# Reading the interface of a minibinder against a Sulfuriferula ferredoxin-type protein

The target is a 2Fe-2S ferredoxin-type domain-containing protein from Sulfuriferula.

Target sequence: MCEVFAMGNVSFVGMKLPDRIQVDVDHDAGGSLLDLAREHRIPLPCDCMRGNCGACAVKVAPLRCETSMIRLSARERYLLLTAGKISKVQYHADSLPDHPPLWRLACEYQVADEKIMVAF

Starting minibinder, 91 residues: DEEEEEEEEEVLLEERILWRIMLQLVREIAKIATSEEEAERLLRMALRKLKKQYGEEHGVDGETFDEWYMMFRSLIREFIKEKKEELQEQQ

Predicted complex (target, then binder):
């Protein structure tokens, strides 16, 4: 009845695609969001071969009600800043709220046992 | 100047609060709506009111609200699907 999710789920929403594709993916915890998307043929806008650029930036919204404060690595913050996805204020912050949807690099986001929505 | 940073911090905080309010509202819409069409109508009404208030008074980007509509619409559809599956399992 009231259930605890045993596995994670990602709802991919293509914001710029003609039919606004929504794809729901169940997954085991582990691995990057980019790997999961590629495994399921989600057309993330990622041009980088090794995840070394900000091209794979997507918005991630955890679907829980409560906001968590997260720490991004210096590399992720730098790439997001130079791609124009986060501001100087966000770049210098010690941690960032994960609501409203936060720009993340798909190659850096580790999927977990939670429900998230990813807009690209 | 520090005024730009303070103004940005205010907008970011307002967007965070608004997102949380909307997420809670979407959950309530999914509980009471009898169809996807009704749920989407209620969502559009709620977002239009908030966009008008925040877009006019606080300078929050209208494209942000359009993106939020698409995300919340997708979320409502998922909640309704989960409710249908739960009801079928209980039968």
């Amino acid at each position: 009845m009231c259930e605890v999710f045993a596995m994670g789920n990602v709802s991919f929403v293509g914001m710029k695609l003609p039919d606004r594709i929504q794809v729901d993916v169940d997954h085991d915890a582990g691995g990057s969001l980019l790997d999961l998307a590629r495994e399921h043929r989600i057309p993330l806008p990622c041009d980088c071969m090794r995840g070394n650029c900000g091209a794979c930036a997507v918005k991630v919204a955890p679907l829980r009600c409560e906001t968590s404060m997260i720490r991004l690595s210096a590399r992720e913050r730098y790439l997001l800043l130079t791609a124009g996805k986060i501001s100087k204020v966000q770049y210098h912050a010690d941690s960032l709220p994960d609501h409203p949807p936060l720009w993340r690099l798909a190659c850096e986001y580790q999927v977990a046992d939670e429900k998230i929505m990813v807009a690209f | 100047d520090e005024e730009e940073e303070e103004e940005e911090e205010e907008v970011l905080l307002e967007e965070r609060i608004l997102w949380r309010i909307m997420l809670q509202l979407v959950r309530e819409i999914a509980k009471i709506a009898t169809s996807e069409e009704e749920a989407e109508r209620l969502l559009r009404m709620a977002l239009r009111k908030l966009k008008k208030q925040y877009g006019e008074e606080h300078g929050v980007d209208g494209e942000t609200f359009d993106e939020w509509y698409m995300m919340f619409r997708s979320l409502i559809r998922e909640f309704i699907k989960e409710k249908k599956e739960e009801l079928q399992e209980q039968q």

The site spans strands, loops and a short helix. Binder helix 1 lies against target Val89 and a loop bearing Pro97, His99, Pro100 and Pro101. Binder helix 3 covers hydrophobic target residues, including Met15, Leu63 and Met117, bordered by positively charged Arg20, Lys59 and Lys115.

Every structure here is predicted, and every binding outcome is inferred from those models rather than measured. Each variant is made from, and compared with, the incumbent, the best design so far. Residues belong to the binder unless assigned to the target.

## Glu5→Gly

Glu5, early in helix 1, rests against target Val89. Its replacement is predicted to be neutral, and the starting design remains the incumbent. Glycine only grazes the valine, suggesting that this contact contributes little.

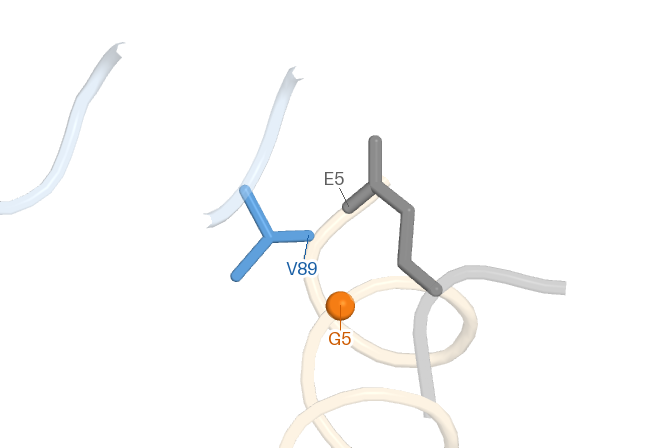
Glu5→Gly beside target Val89, with the old side chain gray, the new one orange and target residues blue. The close-ups each come from a single predicted structure, whose polar contacts are dashed; some don't hold up in repeat predictions, and the text doesn't count them.

## Arg16→Gln + Arg73→Ile

Arg16 in helix 1 lies along target Pro97, His99 and Pro100, while Arg73 in helix 3 sits near the like-charged target Arg20. Predicted binding is essentially unchanged. Gln16 retains only target Pro97, and Ile73 removes the charge conflict. The effects may cancel, or both may be small.

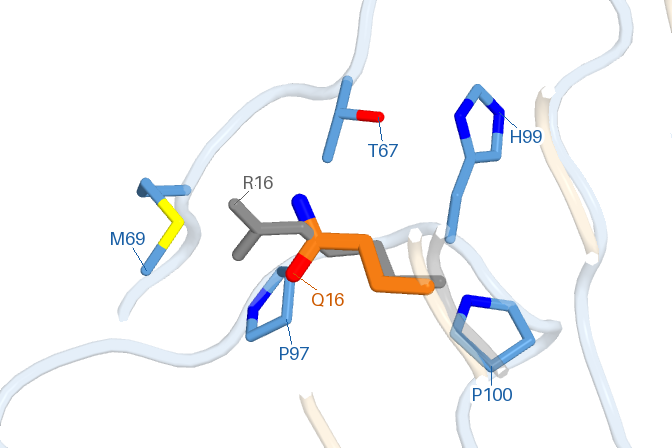
Arg16→Gln with target Pro97, His99 and Pro100.

## Leu12→Ile

Leu12 in helix 1 brushes target Gln90. The modelled interaction stays about as strong. Isoleucine sits more closely against that glutamine, but Glu8 loses target Ser87 and Val89, so contacts seem merely to be redistributed.

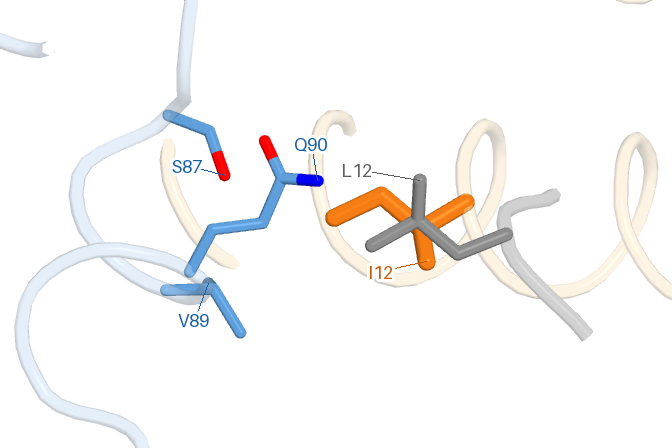
Leu12→Ile near target Ser87, Val89 and Gln90.

## Arg27→Tyr + Trp68→Phe

Arg27 in helix 1 hydrogen-bonds to the target Leu63 backbone and contacts target Cys65. Trp68 in helix 3 skims target Pro100 and Pro101. The pair is predicted to be neutral. Tyr27 preserves both interactions and adds target Met1 and Cys2, while Phe68 settles against target Pro100. Contacts lost by Glu67 and Leu75 may offset these gains.

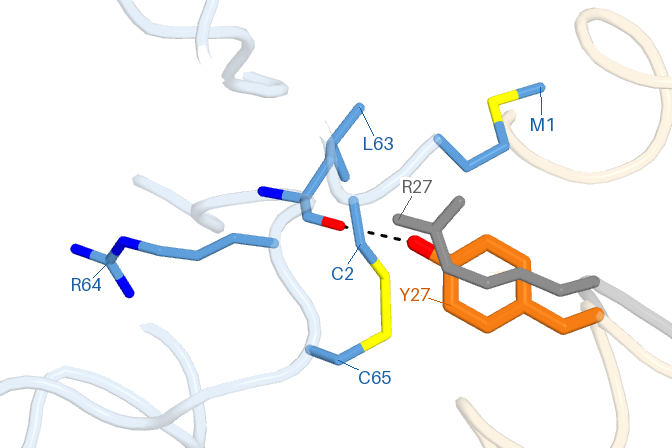
Arg27→Tyr among target Met1, Cys2, Leu63 and Cys65.

## Trp68→Ile + Glu82→Thr

Trp68 has only glancing target contacts, whereas Glu82, further along helix 3, forms a salt bridge with target Lys115. This variant is predicted to bind more weakly and is dropped. It cannot be placed reliably on the target, so its contacts are unknown. Losing either the aromatic bulk or the charge pair could be responsible.

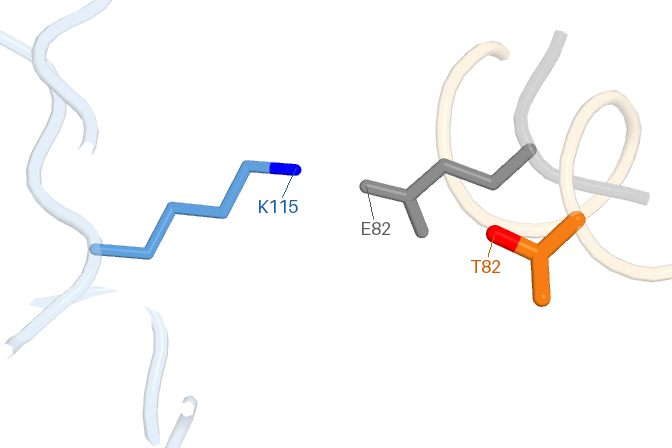
Glu82→Thr with target Lys115.

## Leu23→Glu + Leu75→Ile

Leu23 in helix 1 lightly touches target Leu63, Arg64 and Cys65, and Leu75 in helix 3 presses on target Leu63 and Met117. Predicted affinity hardly moves. The binder shifts, leaving Glu23 at the fringe of target His99 and Ile75 against target Leu63. Keeping that hydrophobic contact may be enough.

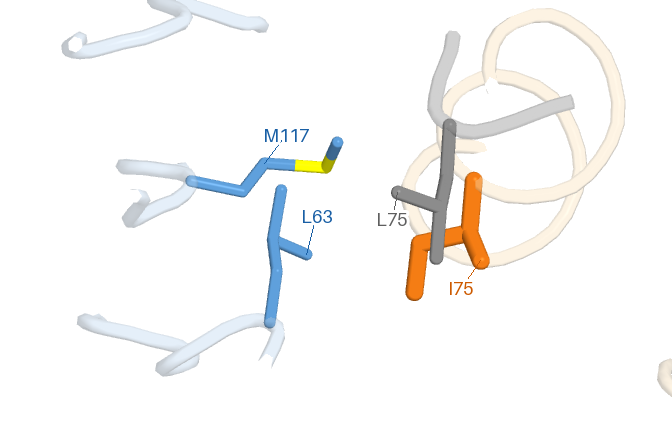
Leu75→Ile beside target Leu63 and Met117.

## Glu5→Ser + Glu9→Asp

Both helix 1 glutamates meet target Val89, Glu9 only faintly. The replacements are predicted to be neutral, so the starting design still stands. In a shifted pose, Asp9 takes over the valine contact from position 5, and Glu4 pairs with target Lys88. This end apparently tolerates several arrangements.

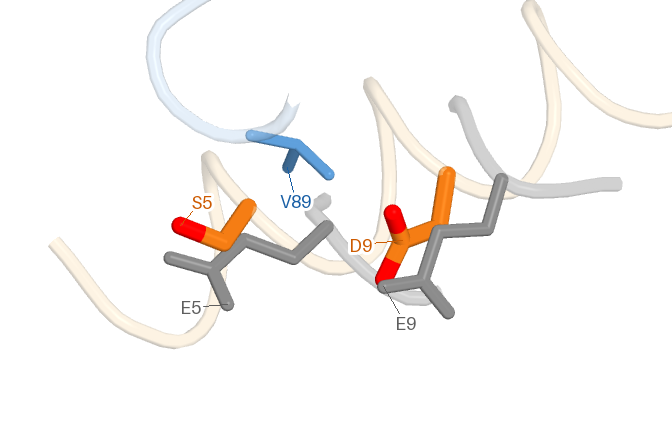
Glu5→Ser + Glu9→Asp around target Val89.

## Ser74→Asn + Leu75→Trp

In helix 3, Ser74 hydrogen-bonds to target Gln22, and Leu75 contacts target Leu63 and Met117. The modelled interaction gets stronger, and this variant becomes the incumbent.

As the pose adjusts, Asn74 hydrogen-bonds to target Ser11 and Gln22 and meets target Met117. Trp75 covers target Cys2, Leu63 and Arg64, and Asp66 gains a salt bridge to target Arg20. Asparagine's amide reaches farther than serine's hydroxyl, which may suit these polar strand residues, but neither replacement is tested alone.

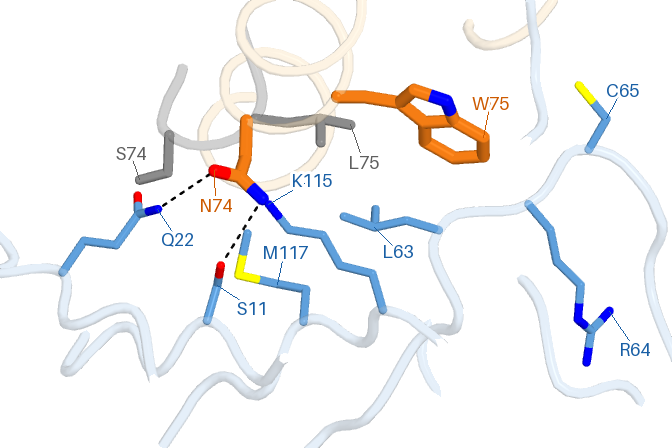
Ser74→Asn + Leu75→Trp with target Ser11, Gln22, Leu63, Arg64 and Met117.

## Met71→Phe + Glu82→Tyr

Met71 in helix 3 nestles among target Pro101, Met117 and Ala119, while Glu82 now just reaches target Glu3. The variant is predicted to bind more tightly, and both replacements are carried forward.

Phe71 lies against target Ala61, Pro62, Leu63 and Met117, whereas Tyr82 remains marginal. A rigid ring fitting this hydrophobic patch is a plausible explanation, although a contribution from Tyr82 cannot be excluded.

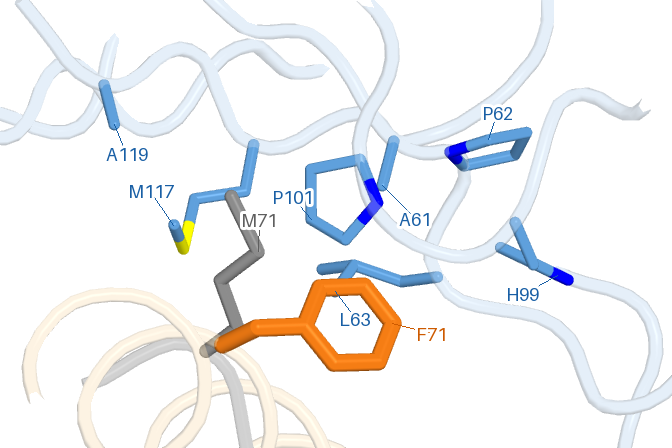
Met71→Phe among target Ala61, Pro62, Leu63 and Met117.

## Glu5→Met + Glu67→Lys

Glu5 contacts target Val89. Glu67 in helix 3 forms a salt bridge with target Lys59 and touches target Ala119. The pair is predicted to be strongly deleterious and is discarded. No dependable pose emerges. Lys67 would face another positive charge, making repulsion a likely cause, though its effect is not separated from that of Met5.

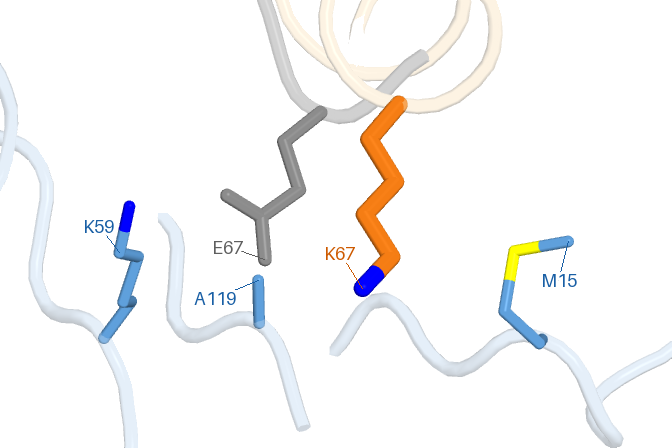
Glu67→Lys with target Met15, Lys59 and Ala119.

## Asp66→Val + Glu78→Ile

These helix 3 acids form salt bridges, Asp66 with target Arg20 and Glu78 with target Lys115. Glu78 also meets target Phe5. The modelled interaction gets weaker, and the incumbent stays. Val66 makes no lasting target contact, and Ile78 makes only faint ones. Hydrophobic side chains seem poor substitutes for charge pairing along this rim.

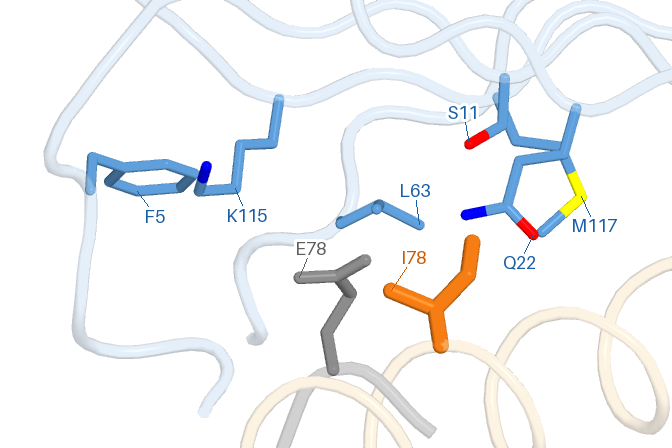
Glu78→Ile near target Phe5, Leu63, Lys115 and Met117.

## Arg27→Trp + Trp75→Ile

In the incumbent, Arg27 contacts target Cys2, and Trp75 contacts target Cys2, Leu63 and Cys65. Predicted binding is about the same, so neither replacement is kept. The binder repositions, with Trp27 grazing target Met1 and Ile75 resting on target Leu63 and Met117. A large ring at position 75 appears dispensable.

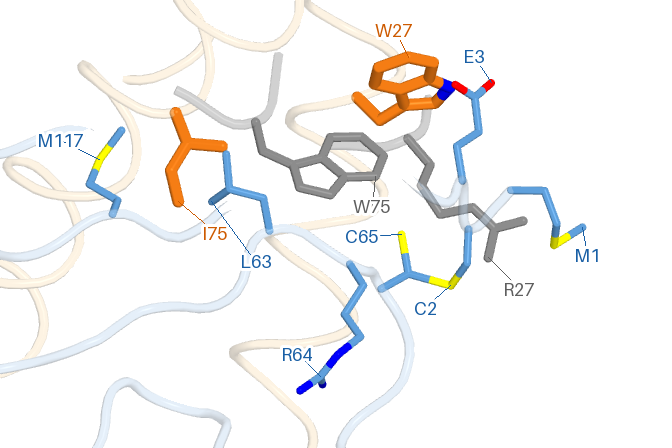
Arg27→Trp + Trp75→Ile with target Met1, Cys2, Leu63, Cys65 and Met117.

## Trp75→Leu

This replacement restores the starting residue where tryptophan covers target Cys2, Leu63 and Cys65. It is predicted to be beneficial and gives the new incumbent.

Leu75 contacts target Leu63 and Arg64. Elsewhere, Glu15, Glu67 and Phe71 gain contacts with the target's proline-rich loop, though some others are lost. Leucine may let the helices seat better. Size alone is an unlikely explanation, since the similarly sized, β-branched isoleucine brought no gain alongside Trp27. In hindsight, Asn74 may explain the improvement that accompanied Trp75, although the background has since changed.

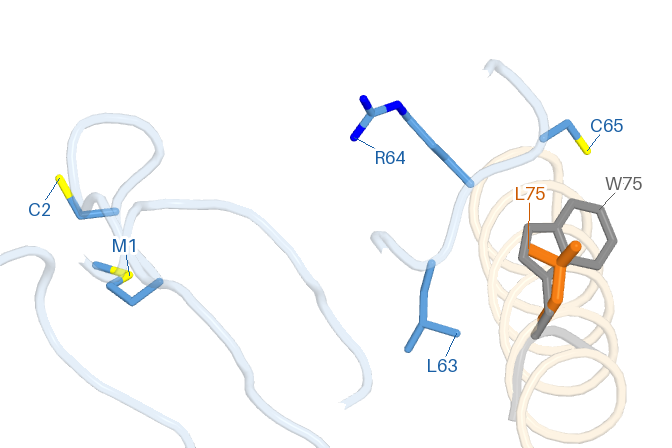
Trp75→Leu beside target Cys2, Leu63, Arg64 and Cys65.

## Glu78→Gln + Lys81→Glu

Glu78 pairs with target Lys115, while Lys81, a helical turn away, brings a like charge near it. Together the replacements are predicted to be neutral and are not retained. Gln78 hydrogen-bonds to the target Leu63 backbone, and Glu81 has no persistent target partner. The new bond and reduced repulsion may compensate for the lost salt bridge.

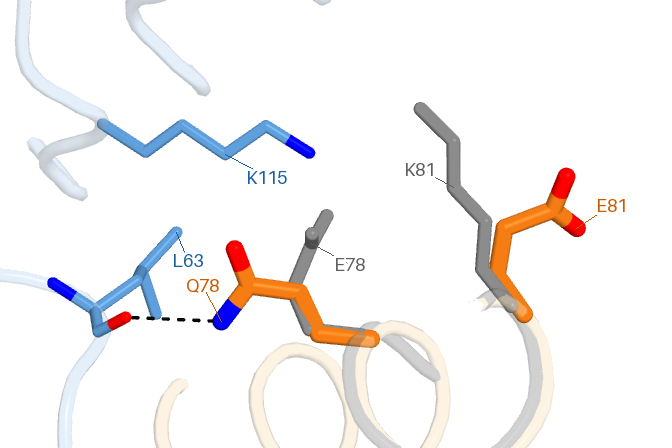
Glu78→Gln + Lys81→Glu with target Leu63 and Lys115.

## Met70→Arg + Phe71→Gln

Met70 in helix 3 lies on target Val13, Met15 and Arg20, and Phe71 on target Ala61, Pro62, Leu63, His99 and Met117. The variant is predicted to bind far more weakly and is rejected. Its placement is uncertain. Polar groups probably suit this hydrophobic centre poorly, and Arg70 could also repel target Arg20.

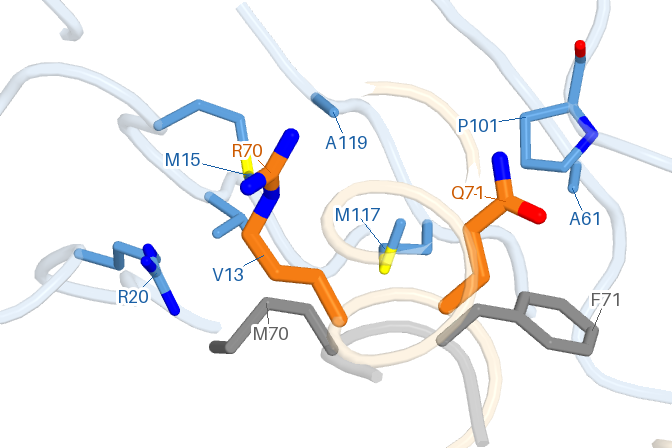
Met70→Arg + Phe71→Gln laid onto the earlier design's pose, with target Val13, Met15, Arg20, Ala61 and Met117.

## Lys81→Glu

Lys81, near target Lys115, now changes while Glu78 stays. The modelled interaction gets much weaker, so lysine remains.

Glu81 finds no stable target contact. Asp66 loses its salt bridge to target Arg20, and the like-charged Arg77 approaches that arginine. Local contacts do not explain so large an effect. Because Glu81 was tolerated beside Gln78, repulsion between Glu78 and Glu81 may be disturbing the helix.

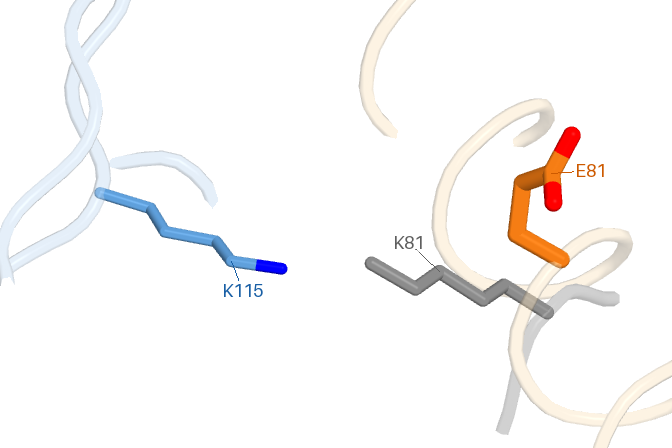
Lys81→Glu with target Lys115.

## Glu9→Tyr

Glu9 rests on target Val89 in the incumbent. The replacement is predicted to be neutral and is not adopted. Despite its size, tyrosine only brushes the valine, again suggesting a permissive edge.

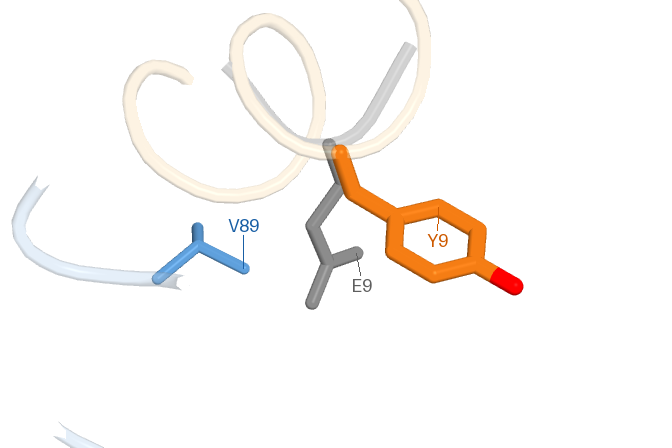
Glu9→Tyr beside target Val89.

## Arg16→Ile + Phe72→Gly

Arg16 now skims target Pro97 and Pro100, and Phe72 in helix 3 has no sustained target contact. Predicted binding weakens sharply, and the incumbent is retained.

Ile16 meets target Pro97, but the pose shifts, separating Asp66 from target Arg20 and Leu23 from target Cys65. Phe72 may support the binder's own fold, which glycine, a poor helix former, could loosen. The paired replacement leaves this unproven.

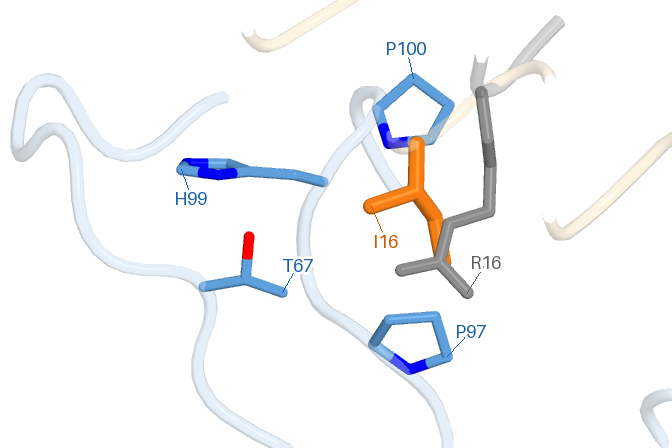
Arg16→Ile near target Thr67, Pro97, His99 and Pro100.

## The resulting design

The overall best design is the incumbent produced by Trp75→Leu: DEEEEEEEEEVLLEERILWRIMLQLVREIAKIATSEEEAERLLRMALRKLKKQYGEEHGVDGETFDEWYMFFRNLIREFIKYKKEELQEQQ

It differs from the start by Met71→Phe + Ser74→Asn + Glu82→Tyr. It is predicted to bind far more tightly, with a confidently modelled interface.

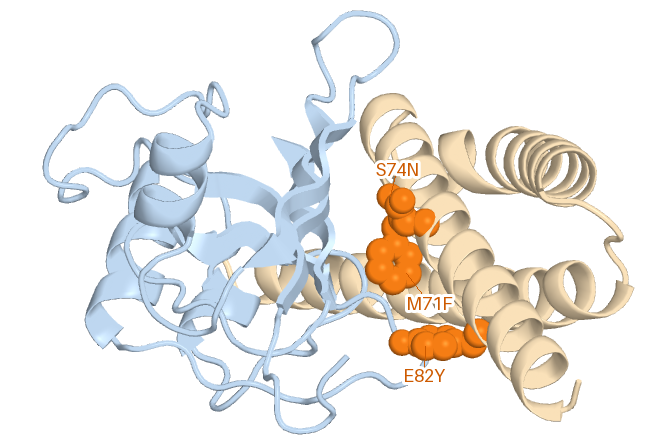
The final complex, with the target pale blue, the binder pale orange and side chains that differ from the start as orange spheres.

## What this target wants from a binder

The predictions favor a hydrophobic centre on helix 3: Met70 against target Val13 and Met15, an aromatic Phe71 among target Ala61, Leu63 and Met117, and leucine rather than tryptophan at position 75. Beside these, Asn74 supplies an amide for hydrogen bonding to target Gln22.

They also favor acids facing the positive rim, with Asp66, Glu67 and Glu78 pairing with target Arg20, Lys59 and Lys115, respectively. On helix 1, Trp19 covers the target's proline-rich loop, though it is never varied, while positions 5, 9 and 12 appear tolerant.

The models argue against polar replacements in the centre, a positive charge opposite target Lys59, acids at both 78 and 81, and glycine at 72. Most of these warnings come from paired replacements, so the blame on any single position remains an inference.